Substitutions in an antibody Fv designed against an Impact N-terminal domain-containing protein

The target was the Impact N-terminal domain-containing protein from Candidatus Kaiserbacteria.

Target sequence: MLEDRGSRYAVTIAHVAGKEDLLHVLSKLQSDDYFKTADHNSWAMIVVHDGVRYEFSNDDGETGAGKVILREMQKADITNAVSVVTRHFGGIKLERDRYAHIQTATRGALQKAREHHAE

Starting Fv, numbered sequentially along each chain: VH: QVQLVQSGGGVVQPRRSLRLSCAASGFTFSKHDMHWVRQAPGKGLEWVAVIIYKRGRKYYADSVKGRFTVSRDNSKNTLYLQMNSLRAEDTSVYYCARLGSLVTASGSEVNVIDTWGQGTLVTVSS VL: QPVLTQPPSASGSPGQRVTISCSGSSSNIELININWYQQLPGTAPKLLIYSDDNRPSGVPDRFSGSKSGTSASLAISGLQSEDEAVYYCAAADTNPEGEWVFGGGTKLTVL

Computed backbone of the complex, before any changes:
């Protein structure tokens, strides 16, 4: 799992082959106080199985966040992965677009994940 | 059957107070953000307030900030709007609304205001 | 705060196709879900389209939504007299969590 942006957004990227792996990842995050106490754990997932591409997302109460995360995964051409964007309210002074923050945090984490894969 | 049934409207004089109620049924009320949206006669929809289900955070439109308070009682499945220092421009039909979770054609889950109460008229008239 | 701009009115004859636009700044509308609400005279708004192009159960398939670039559209095909209503686009606000914005509404007249 990767945490990026440090400013009350954490991005976790994990390998998934399907729904069973997704449920395992989400359950594991919910056992950790950082994720359990978060206001939102929005996510997106892209899986390729037998040449068929499946794309899913979940806002987890942050309306529209799932689609933003999914768009960044599509742009990065990341498959068989879930990206979870964790947000805590109260410590963040937002002056600008919250969706731009989600976009930037996801993009940064995906870039780091690709760099690790290439190594 | 998701339902939001509103009550508490009426005619009041300026600078007085009124409390609106919105009774919820058919869903787990305590797991949903709840909104108030108003509509002045012959005008469009104006967002008023939200109460976030998790930590009970509240947000308000600038036009009502400091005068209106949103609250909820999860044991009664009821949403409230306390309206103080009422002004003529607060005259509107007030709707409560639920932030629901719907499944898209691709199987994703999205949050959206999906259910509205029937509306209650508040008239502020001297 | 995003501003959602709609034409104040639209019209069409029965059986025709009508589109209603919803415009915003490029950064706001490109990144956000656009939803559409129908308000029949004297009634509460009803969700018509969500997440740009999805229909809730019970909404006829002659209603459709799309979004491209800085603009979203609601299309109504096979126009019927009961479609005469005000249509609002709406989205979650991009600044604080939980706030929402509505377009000014488009009054659809069936001729």
């Amino acid at each position: 799992m990767l945490e990026d942006r440090g400013s009350r957004y954490a991005v976790t990227i994990a390998h998934v082959a399907g729904k069973e792996d997704l449920l395992h990842v989400l359950s594991k995050l919910q056992s950790d106080d950082y994720f359990k106490t978060a206001d939102h754990n929005s996510w997106a997932m892209i899986v390729v199985h037998d040449g068929v591409r499946y794309e899913f997302s979940n806002d987890d109460g942050e309306t529209g966040a799932g689609k933003v995360i999914l768009r960044e995964m599509q742009k990065a051409d990341i498959t068989n992965a879930v990206s979870v964007v964790t947000r805590h309210f109260g410590g963040i002074k937002l002056e600008r677009d919250r969706y731009a923050h989600i976009q930037t945090a996801t993009r940064g984490a995906l870039q780091k994940a690709r760099e690790h894969h290439a190594e | 059957q998701v339902q939001l049934v509103q009550s508490g409207g009426g005619v009041v004089q300026p600078r007085r107070s009124l409390r609106l109620s919105c009774a919820a049924s058919g869903f787990t009320f305590s797991k949903h953000d709840m909104h108030w949206v108003r509509q002045a006669p012959g005008k469009g929809l104006e967002w008023v307030a939200v109460i976030i289900y998790k930590r009970g955070r509240k947000y308000y439109a600038d036009s009502v900030k400091g005068r209106f308070t949103v609250s909820r009682d999860n044991s009664k499945n009821t949403l409230y709007l306390q309206m103080n220092s009422l002004r003529a421009e607060d005259t509107s039909v007030y709707y409560c609304a639920r932030l629901g979770s719907l499944v898209t054609a691709s199987g994703s889950e999205v949050n959206v205001i999906d259910t509205w109460g029937q509306g209650t008229l508040v008239t502020v008239s001297s | 705060q995003p501003v959602l701009t709609q034409p104040p009115s639209a019209s069409g004859s029965p059986g025709q196709r009508v589109t209603i636009s919803c415009s915003g700044s490029s950064s706001n509308i490109e990144l956000i879900n656009i939803n559409w609400y129908q308000q029949l005279p004297g009634t509460a708004p009803k969700l018509l389209i969500y997440s740009d192009d999805n229909r809730p159960s019970g909404v006829p398939d002659r209603f459709s939504g799309s979004k491209s670039g800085t603009s979203a559209s609601l299309a109504i095909s096979g126009l019927q007299s009961e479609d005469e209503a005000v249509y609002y686009c709406a989205a979650a606000d991009t600044n604080p969590e939980g706030e929402w914005v509505f377009g000014g509404g488009t009054k659809l007249t069936v001729l």

All structures and effects on binding were computed predictions, not measurements.

Round 1. Heavy tyrosine 59 was changed to alanine, with light serine 27 to lysine, threonine 94 to leucine and glycine 98 to aspartate. The tyrosine had contacted target Phe89 and the threonine target Asp97–Tyr99; the others had made marginal contact. The variant was predicted to bind more loosely than the starting design, which remained the current lead. Light Asp98 formed a salt bridge with target Arg98 but approached acidic Glu62. Repulsion and lost packing may have outweighed that bridge.

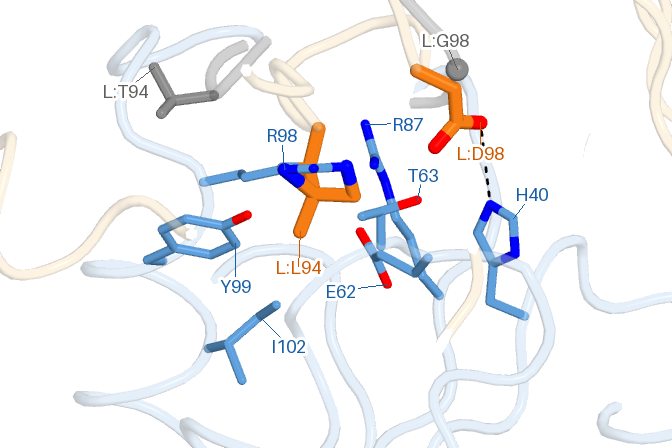
Light threonine 94 to leucine and glycine 98 to aspartate are overlaid (old side chains gray, new orange) near target His40, Glu62, Arg98 and Tyr99 (blue). Dashes in these pictures mark polar contacts in a single prediction; only those that persist from model to model count as bonds in the text.

Round 2. Heavy asparagine 111, hydrogen-bonded to target Asp59, Gly61 and Thr63, was changed to tyrosine. The substitution was predicted to be strongly affinity-lowering and was discarded. No reliable complex emerged; the ring was probably too bulky for this closely held target loop.

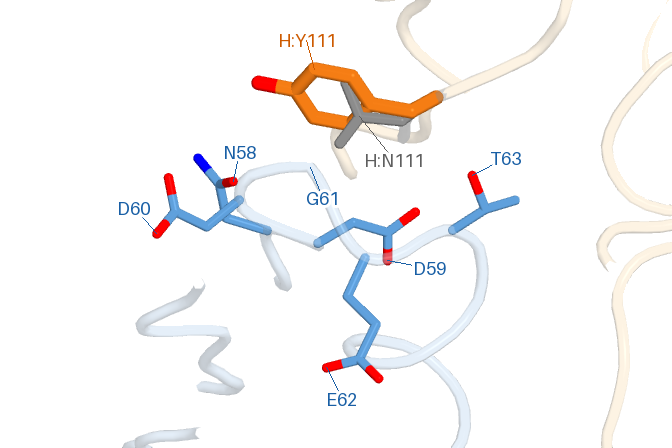
Heavy asparagine 111 to tyrosine is shown with target Asn58–Thr63.

Round 3. Heavy glutamate 109 was changed to asparagine and light threonine 94 to aspartate. They had lain along target Ser57–Asp59 and Asp97–Tyr99, respectively. The pair rendered the modelled binder stickier and was carried forward. Both positions kept their backbone hydrogen bonds. Removing a charge near target Asp59 may have helped, although light Asp94 introduced one beside target Asp97, and neither substitution was tested alone.

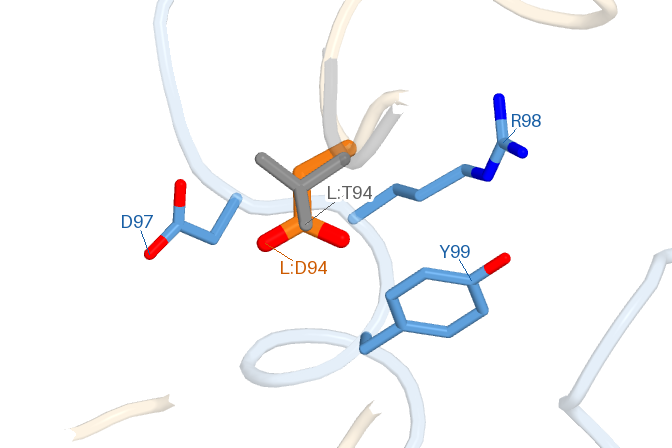
Light threonine 94 to aspartate is shown with target Asp97, Arg98 and Tyr99.

Round 4. Light asparagine 33, hydrogen-bonded to target Lys67, was changed to aspartate, and light tryptophan 100, which grazed target Thr63, to leucine. Relative to the current lead, the pair was predicted to disfavor complex formation and was dropped. The aspartate formed a salt bridge with target Lys67 but neighbored Asp59, suggesting offsetting repulsion. The leucine made no lasting contact.

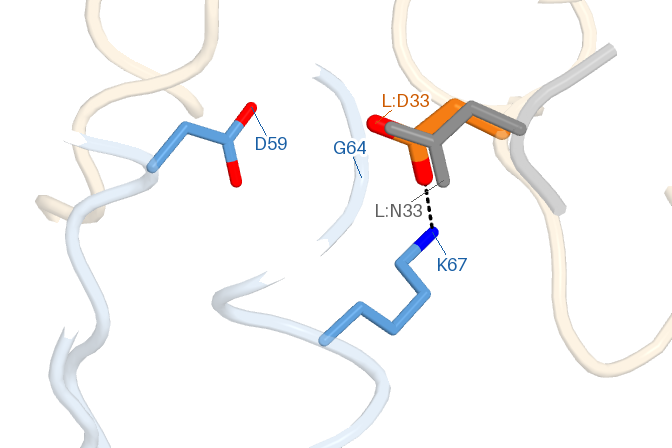
Light asparagine 33 to aspartate is shown with target Asp59, Gly64 and Lys67.

Round 5. Light aspartate 94, which rested against target Tyr99 and bonded to the Arg98 backbone, was changed to glutamate. The prediction classed this as affinity-reducing, and aspartate stayed. The backbone bond survived, but packing shifted from target Tyr99 to Asp97, plausibly pressing two negative charges together.

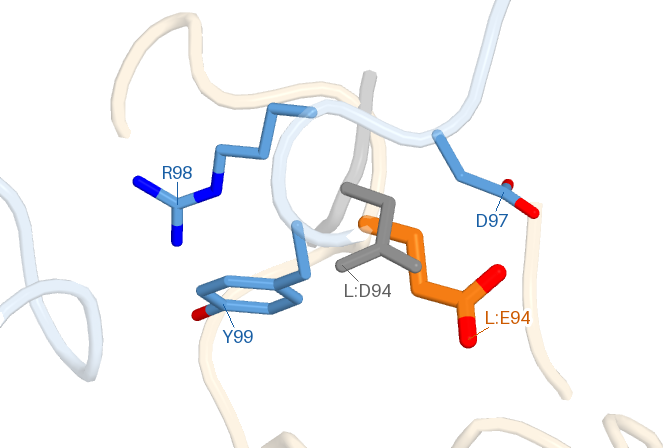
Light aspartate 94 to glutamate is shown with target Asp97, Arg98 and Tyr99.

Round 6. Heavy asparagine 109 was changed back to glutamate, with light aspartate 94 to tyrosine, asparagine 95 to valine and proline 96 to aspartate. These had packed against target Asn58, Tyr99, Arg96 and Lys93, respectively. Predicted binding was looser, and the current lead stood. Light Val95 only brushed target Arg96, and heavy Asn111 lost its hydrogen bond to target Thr63; either change might have contributed.

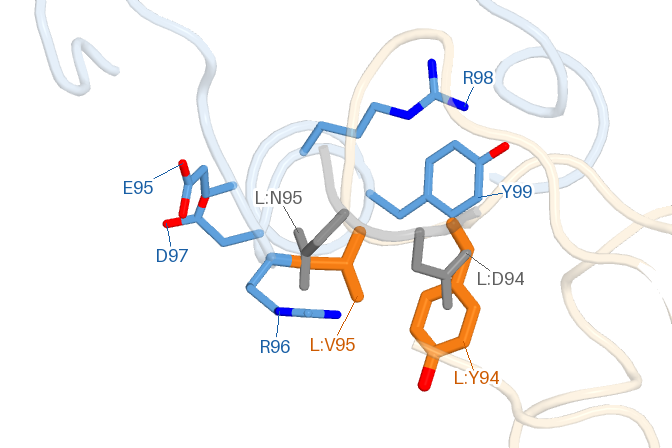
Light aspartate 94 to tyrosine and asparagine 95 to valine are overlaid near target Glu95–Tyr99.

Round 7. Heavy serine 108, hydrogen-bonded to both the backbone and side chain of target Ser57, was changed to isoleucine. The variant was computed to be sharply affinity-lowering and was rejected. It could not be placed reliably, suggesting that this site suited a small hydroxyl better than a branched hydrocarbon.

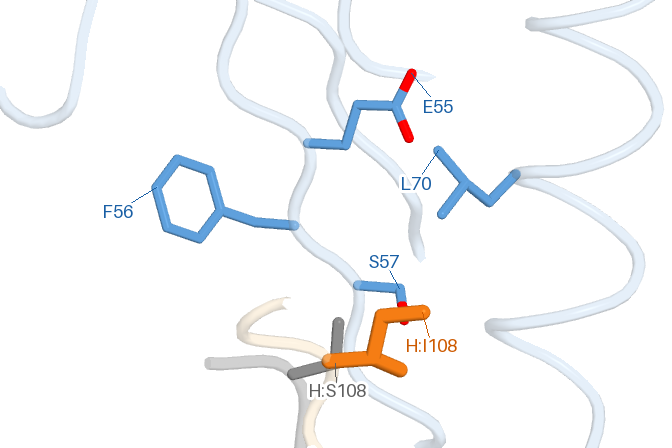
Heavy serine 108 to isoleucine is shown with target Glu55–Ser57 and Leu70.

Round 8. Heavy asparagine 109 was changed to phenylalanine, with light leucine 31 to valine, aspartate 93 to glutamate and asparagine 95 to glutamine. Their respective target contacts had included Asn58, Tyr99 (faintly), Arg98 and Arg96. The set made the modelled binder less sticky and was not kept. Light Gln95 hydrogen-bonded to target Arg96, but heavy Asn111 and light Ser51 lost bonds to target Thr63 and Lys67, perhaps reflecting a shifted fit.

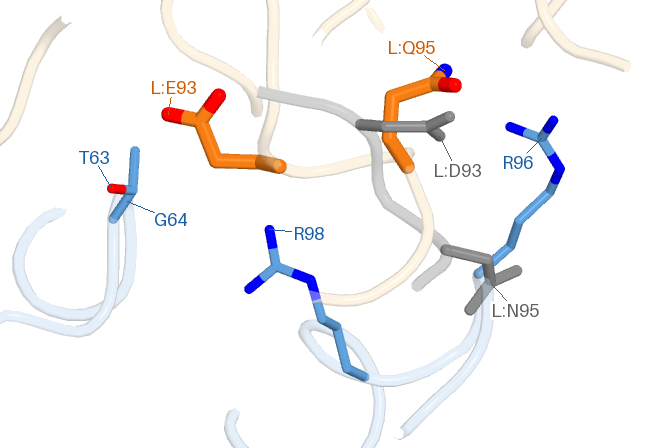
Light asparagine 95 to glutamine and aspartate 93 to glutamate are overlaid near target Thr63, Gly64, Arg96 and Arg98.

Round 9. Heavy tyrosine 59 was changed to arginine, leucine 99 to valine and serine 108 to leucine, with light aspartate 94 to asparagine. The first two had skimmed target Phe89 and Gly61, and the others had bonded to target Ser57 and Arg98. The set was predicted to disfavor complex formation greatly and was discarded. No dependable structure resulted. Replacing heavy Ser108 was a plausible cause, given round 7, but was not isolated here.

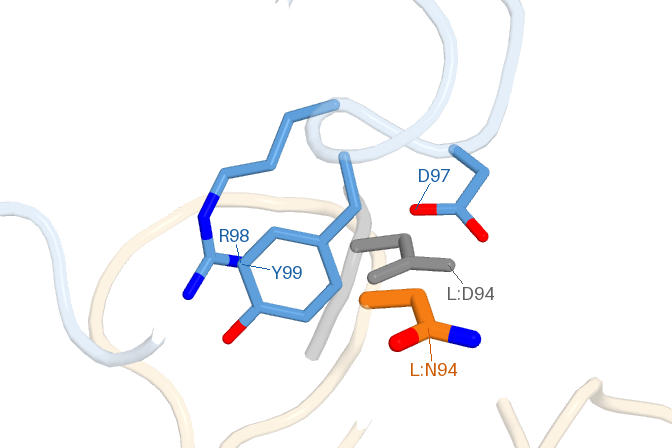
Light aspartate 94 to asparagine is shown with target Asp97, Arg98 and Tyr99.

Round 10. Heavy leucine 99, which just reached target Gly61 and Thr63, was changed to alanine, and light glutamate 30, salt-bridged to target Arg71, to phenylalanine. The computed classification was affinity-reducing, leaving the current lead in place. Neither replacement held a contact, so the missing salt bridge and reduced bulk at heavy 99 were both possible causes.

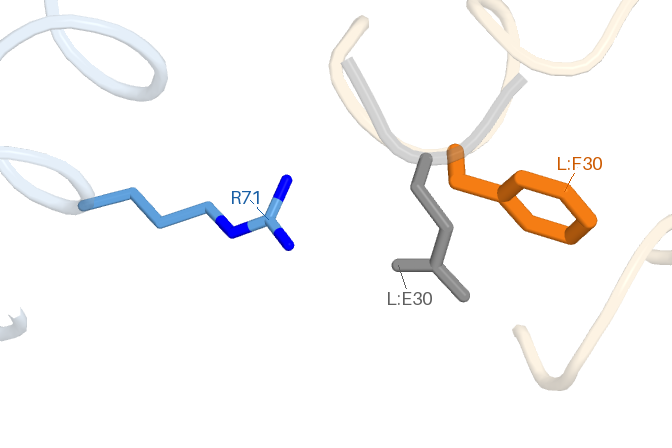
Light glutamate 30 to phenylalanine is shown with target Arg71.

Round 11. Light leucine 31, at the fringe of target Val68, Tyr99 and Gln103, was changed to lysine, and light aspartate 52, salt-bridged to target Lys67, to methionine. The prediction flagged the pair as probably looser, and it was dropped. The lysine found no stable partner and the methionine scarcely reached target Lys67, making lost charge pairing a likely contributor.

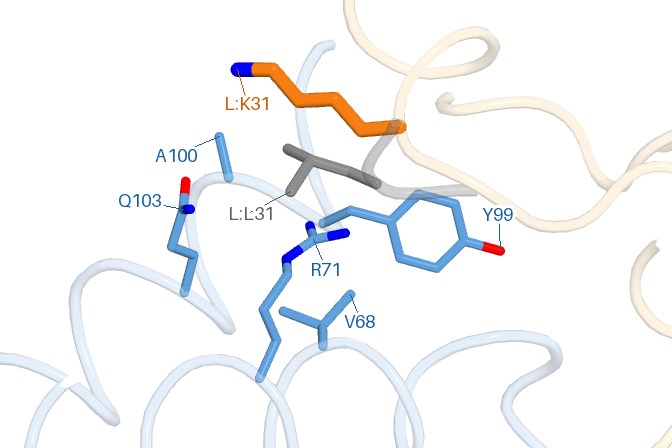
Light leucine 31 to lysine is shown with target Val68, Arg71, Tyr99 and Gln103.

Round 12. Heavy leucine 99, in glancing contact with target Gly61 and Thr63, was changed to phenylalanine. This variant was predicted to be affinity-enhancing and became the current lead. The ring settled against target Gly61, while light Trp100 packed against target Thr63. Glycine leaves its backbone accessible to a flat ring, and the closer packing apparently outweighed hydrogen bonds lost elsewhere.

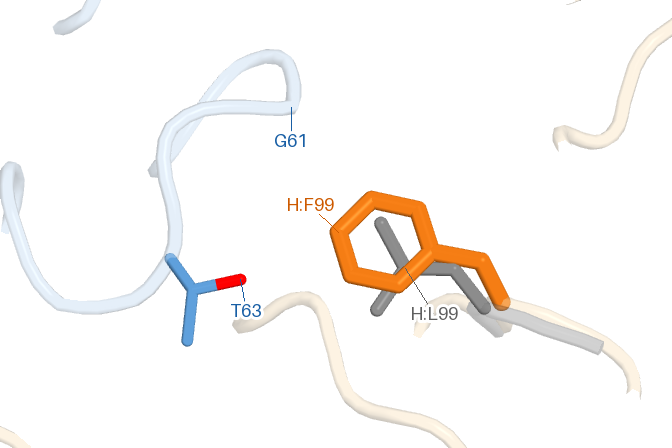
Heavy leucine 99 to phenylalanine is shown with target Gly61 and Thr63.

Round 13. Light asparagine 33 was changed to glutamine, aspartate 94 to lysine, asparagine 95 to lysine and proline 96 to aspartate. Both asparagines had made only marginal contacts; the aspartate had adjoined target Asp97, and the proline target Phe89. The set rendered the modelled binder stickier and was retained. Light Gln33 hydrogen-bonded to target Lys67, light Lys95 bonded to the target Glu95 backbone, and light Asp96 formed a salt bridge with target Lys93. Light Lys94 lay against target Asp97 and Tyr99. Better charge matching probably helped, though no single substitution could be credited.

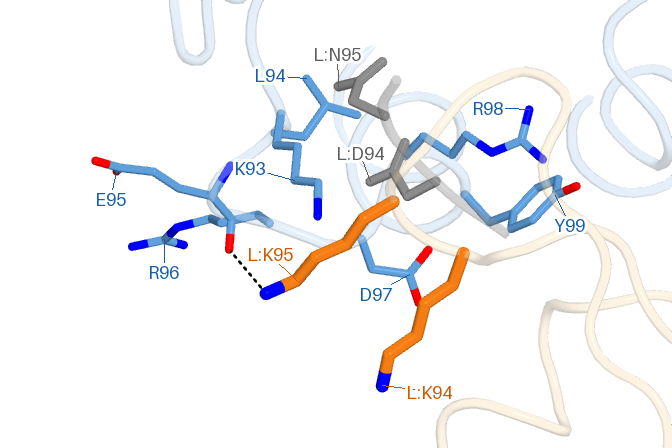
Light aspartate 94 to lysine and asparagine 95 to lysine are shown with target Lys93–Tyr99.

Round 14. Heavy arginine 55 was changed to tyrosine, with light leucine 31 to tyrosine, serine 51 to glycine and glutamate 97 to valine. Their respective target partners had included Asp39, Tyr99, Lys67 and His40. Relative to the current lead, the set was expected to disfavor complex formation and was rejected. Light Tyr31 gained hydrogen bonds to target Arg71 and Gln103, apparently too little to offset losing the salt bridge to target Asp39 and bonds to His40, Ser57 and Lys67.

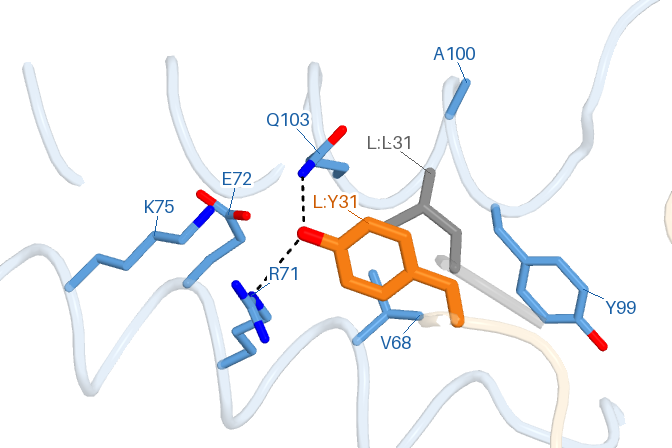
Light leucine 31 to tyrosine is shown with target Val68, Arg71, Tyr99 and Gln103.

Round 15. Heavy lysine 54, bonded to the target Asp39 backbone, and heavy valine 110, which grazed target Asp59, were each changed to histidine. The prediction classed the pair as affinity-reducing, and it was not kept. Heavy His54 bonded to the target Asp39 side chain, but hydrogen bonds to target Ser57 and His40 disappeared elsewhere, possibly explaining the decline.

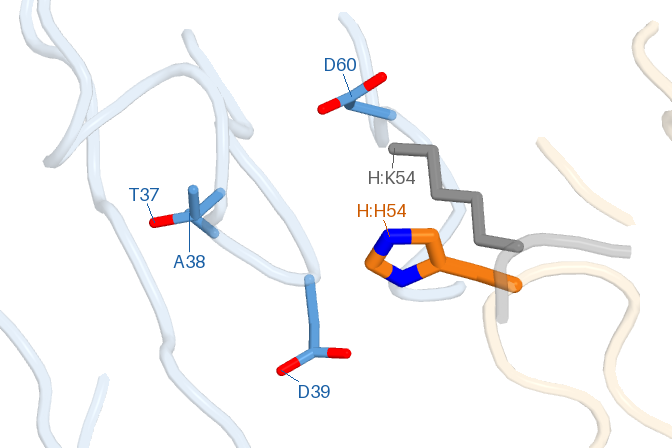
Heavy lysine 54 to histidine is shown with target Thr37–Asp39 and Asp60.

The best design came from round 13 and was predicted to bind far better than the start, with a confidently modelled interface. It carried heavy Phe99 and Asn109, and light Gln33, Lys94, Lys95 and Asp96.

Final sequence: VH: QVQLVQSGGGVVQPRRSLRLSCAASGFTFSKHDMHWVRQAPGKGLEWVAVIIYKRGRKYYADSVKGRFTVSRDNSKNTLYLQMNSLRAEDTSVYYCARFGSLVTASGSNVNVIDTWGQGTLVTVSS VL: QPVLTQPPSASGSPGQRVTISCSGSSSNIELIQINWYQQLPGTAPKLLIYSDDNRPSGVPDRFSGSKSGTSASLAISGLQSEDEAVYYCAAADKKDEGEWVFGGGTKLTVL

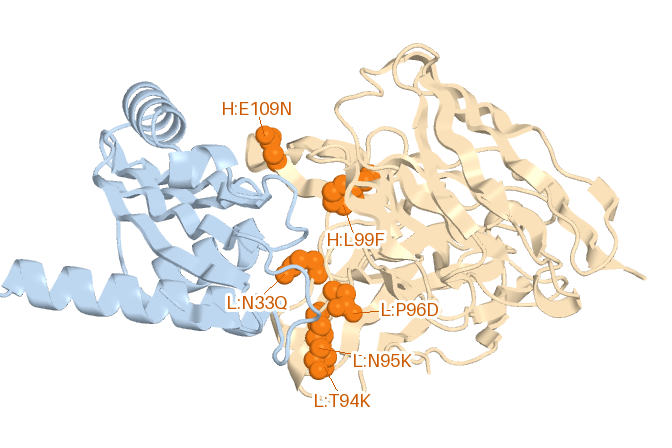
The final complex is shown with the target pale blue, the binder pale orange and side chains differing from the start as orange spheres.

The predictions favored small polar residues at heavy 108, 109 and 111, hydrogen-bonding along target Ser57–Thr63, and an aromatic ring at heavy 99 against target Gly61. Evidence from combined substitutions also favored matched charges: heavy Arg55 with target Asp39, light Asp52 with target Lys67, light Lys94 near target Asp97, and light Asp96 with target Lys93. A neutral amide at light 33 appeared to suit target Lys67. The predictions argued most strongly against bulky side chains at heavy 108 and 111, and also against glutamate at light 94 and combinations that removed existing salt bridges.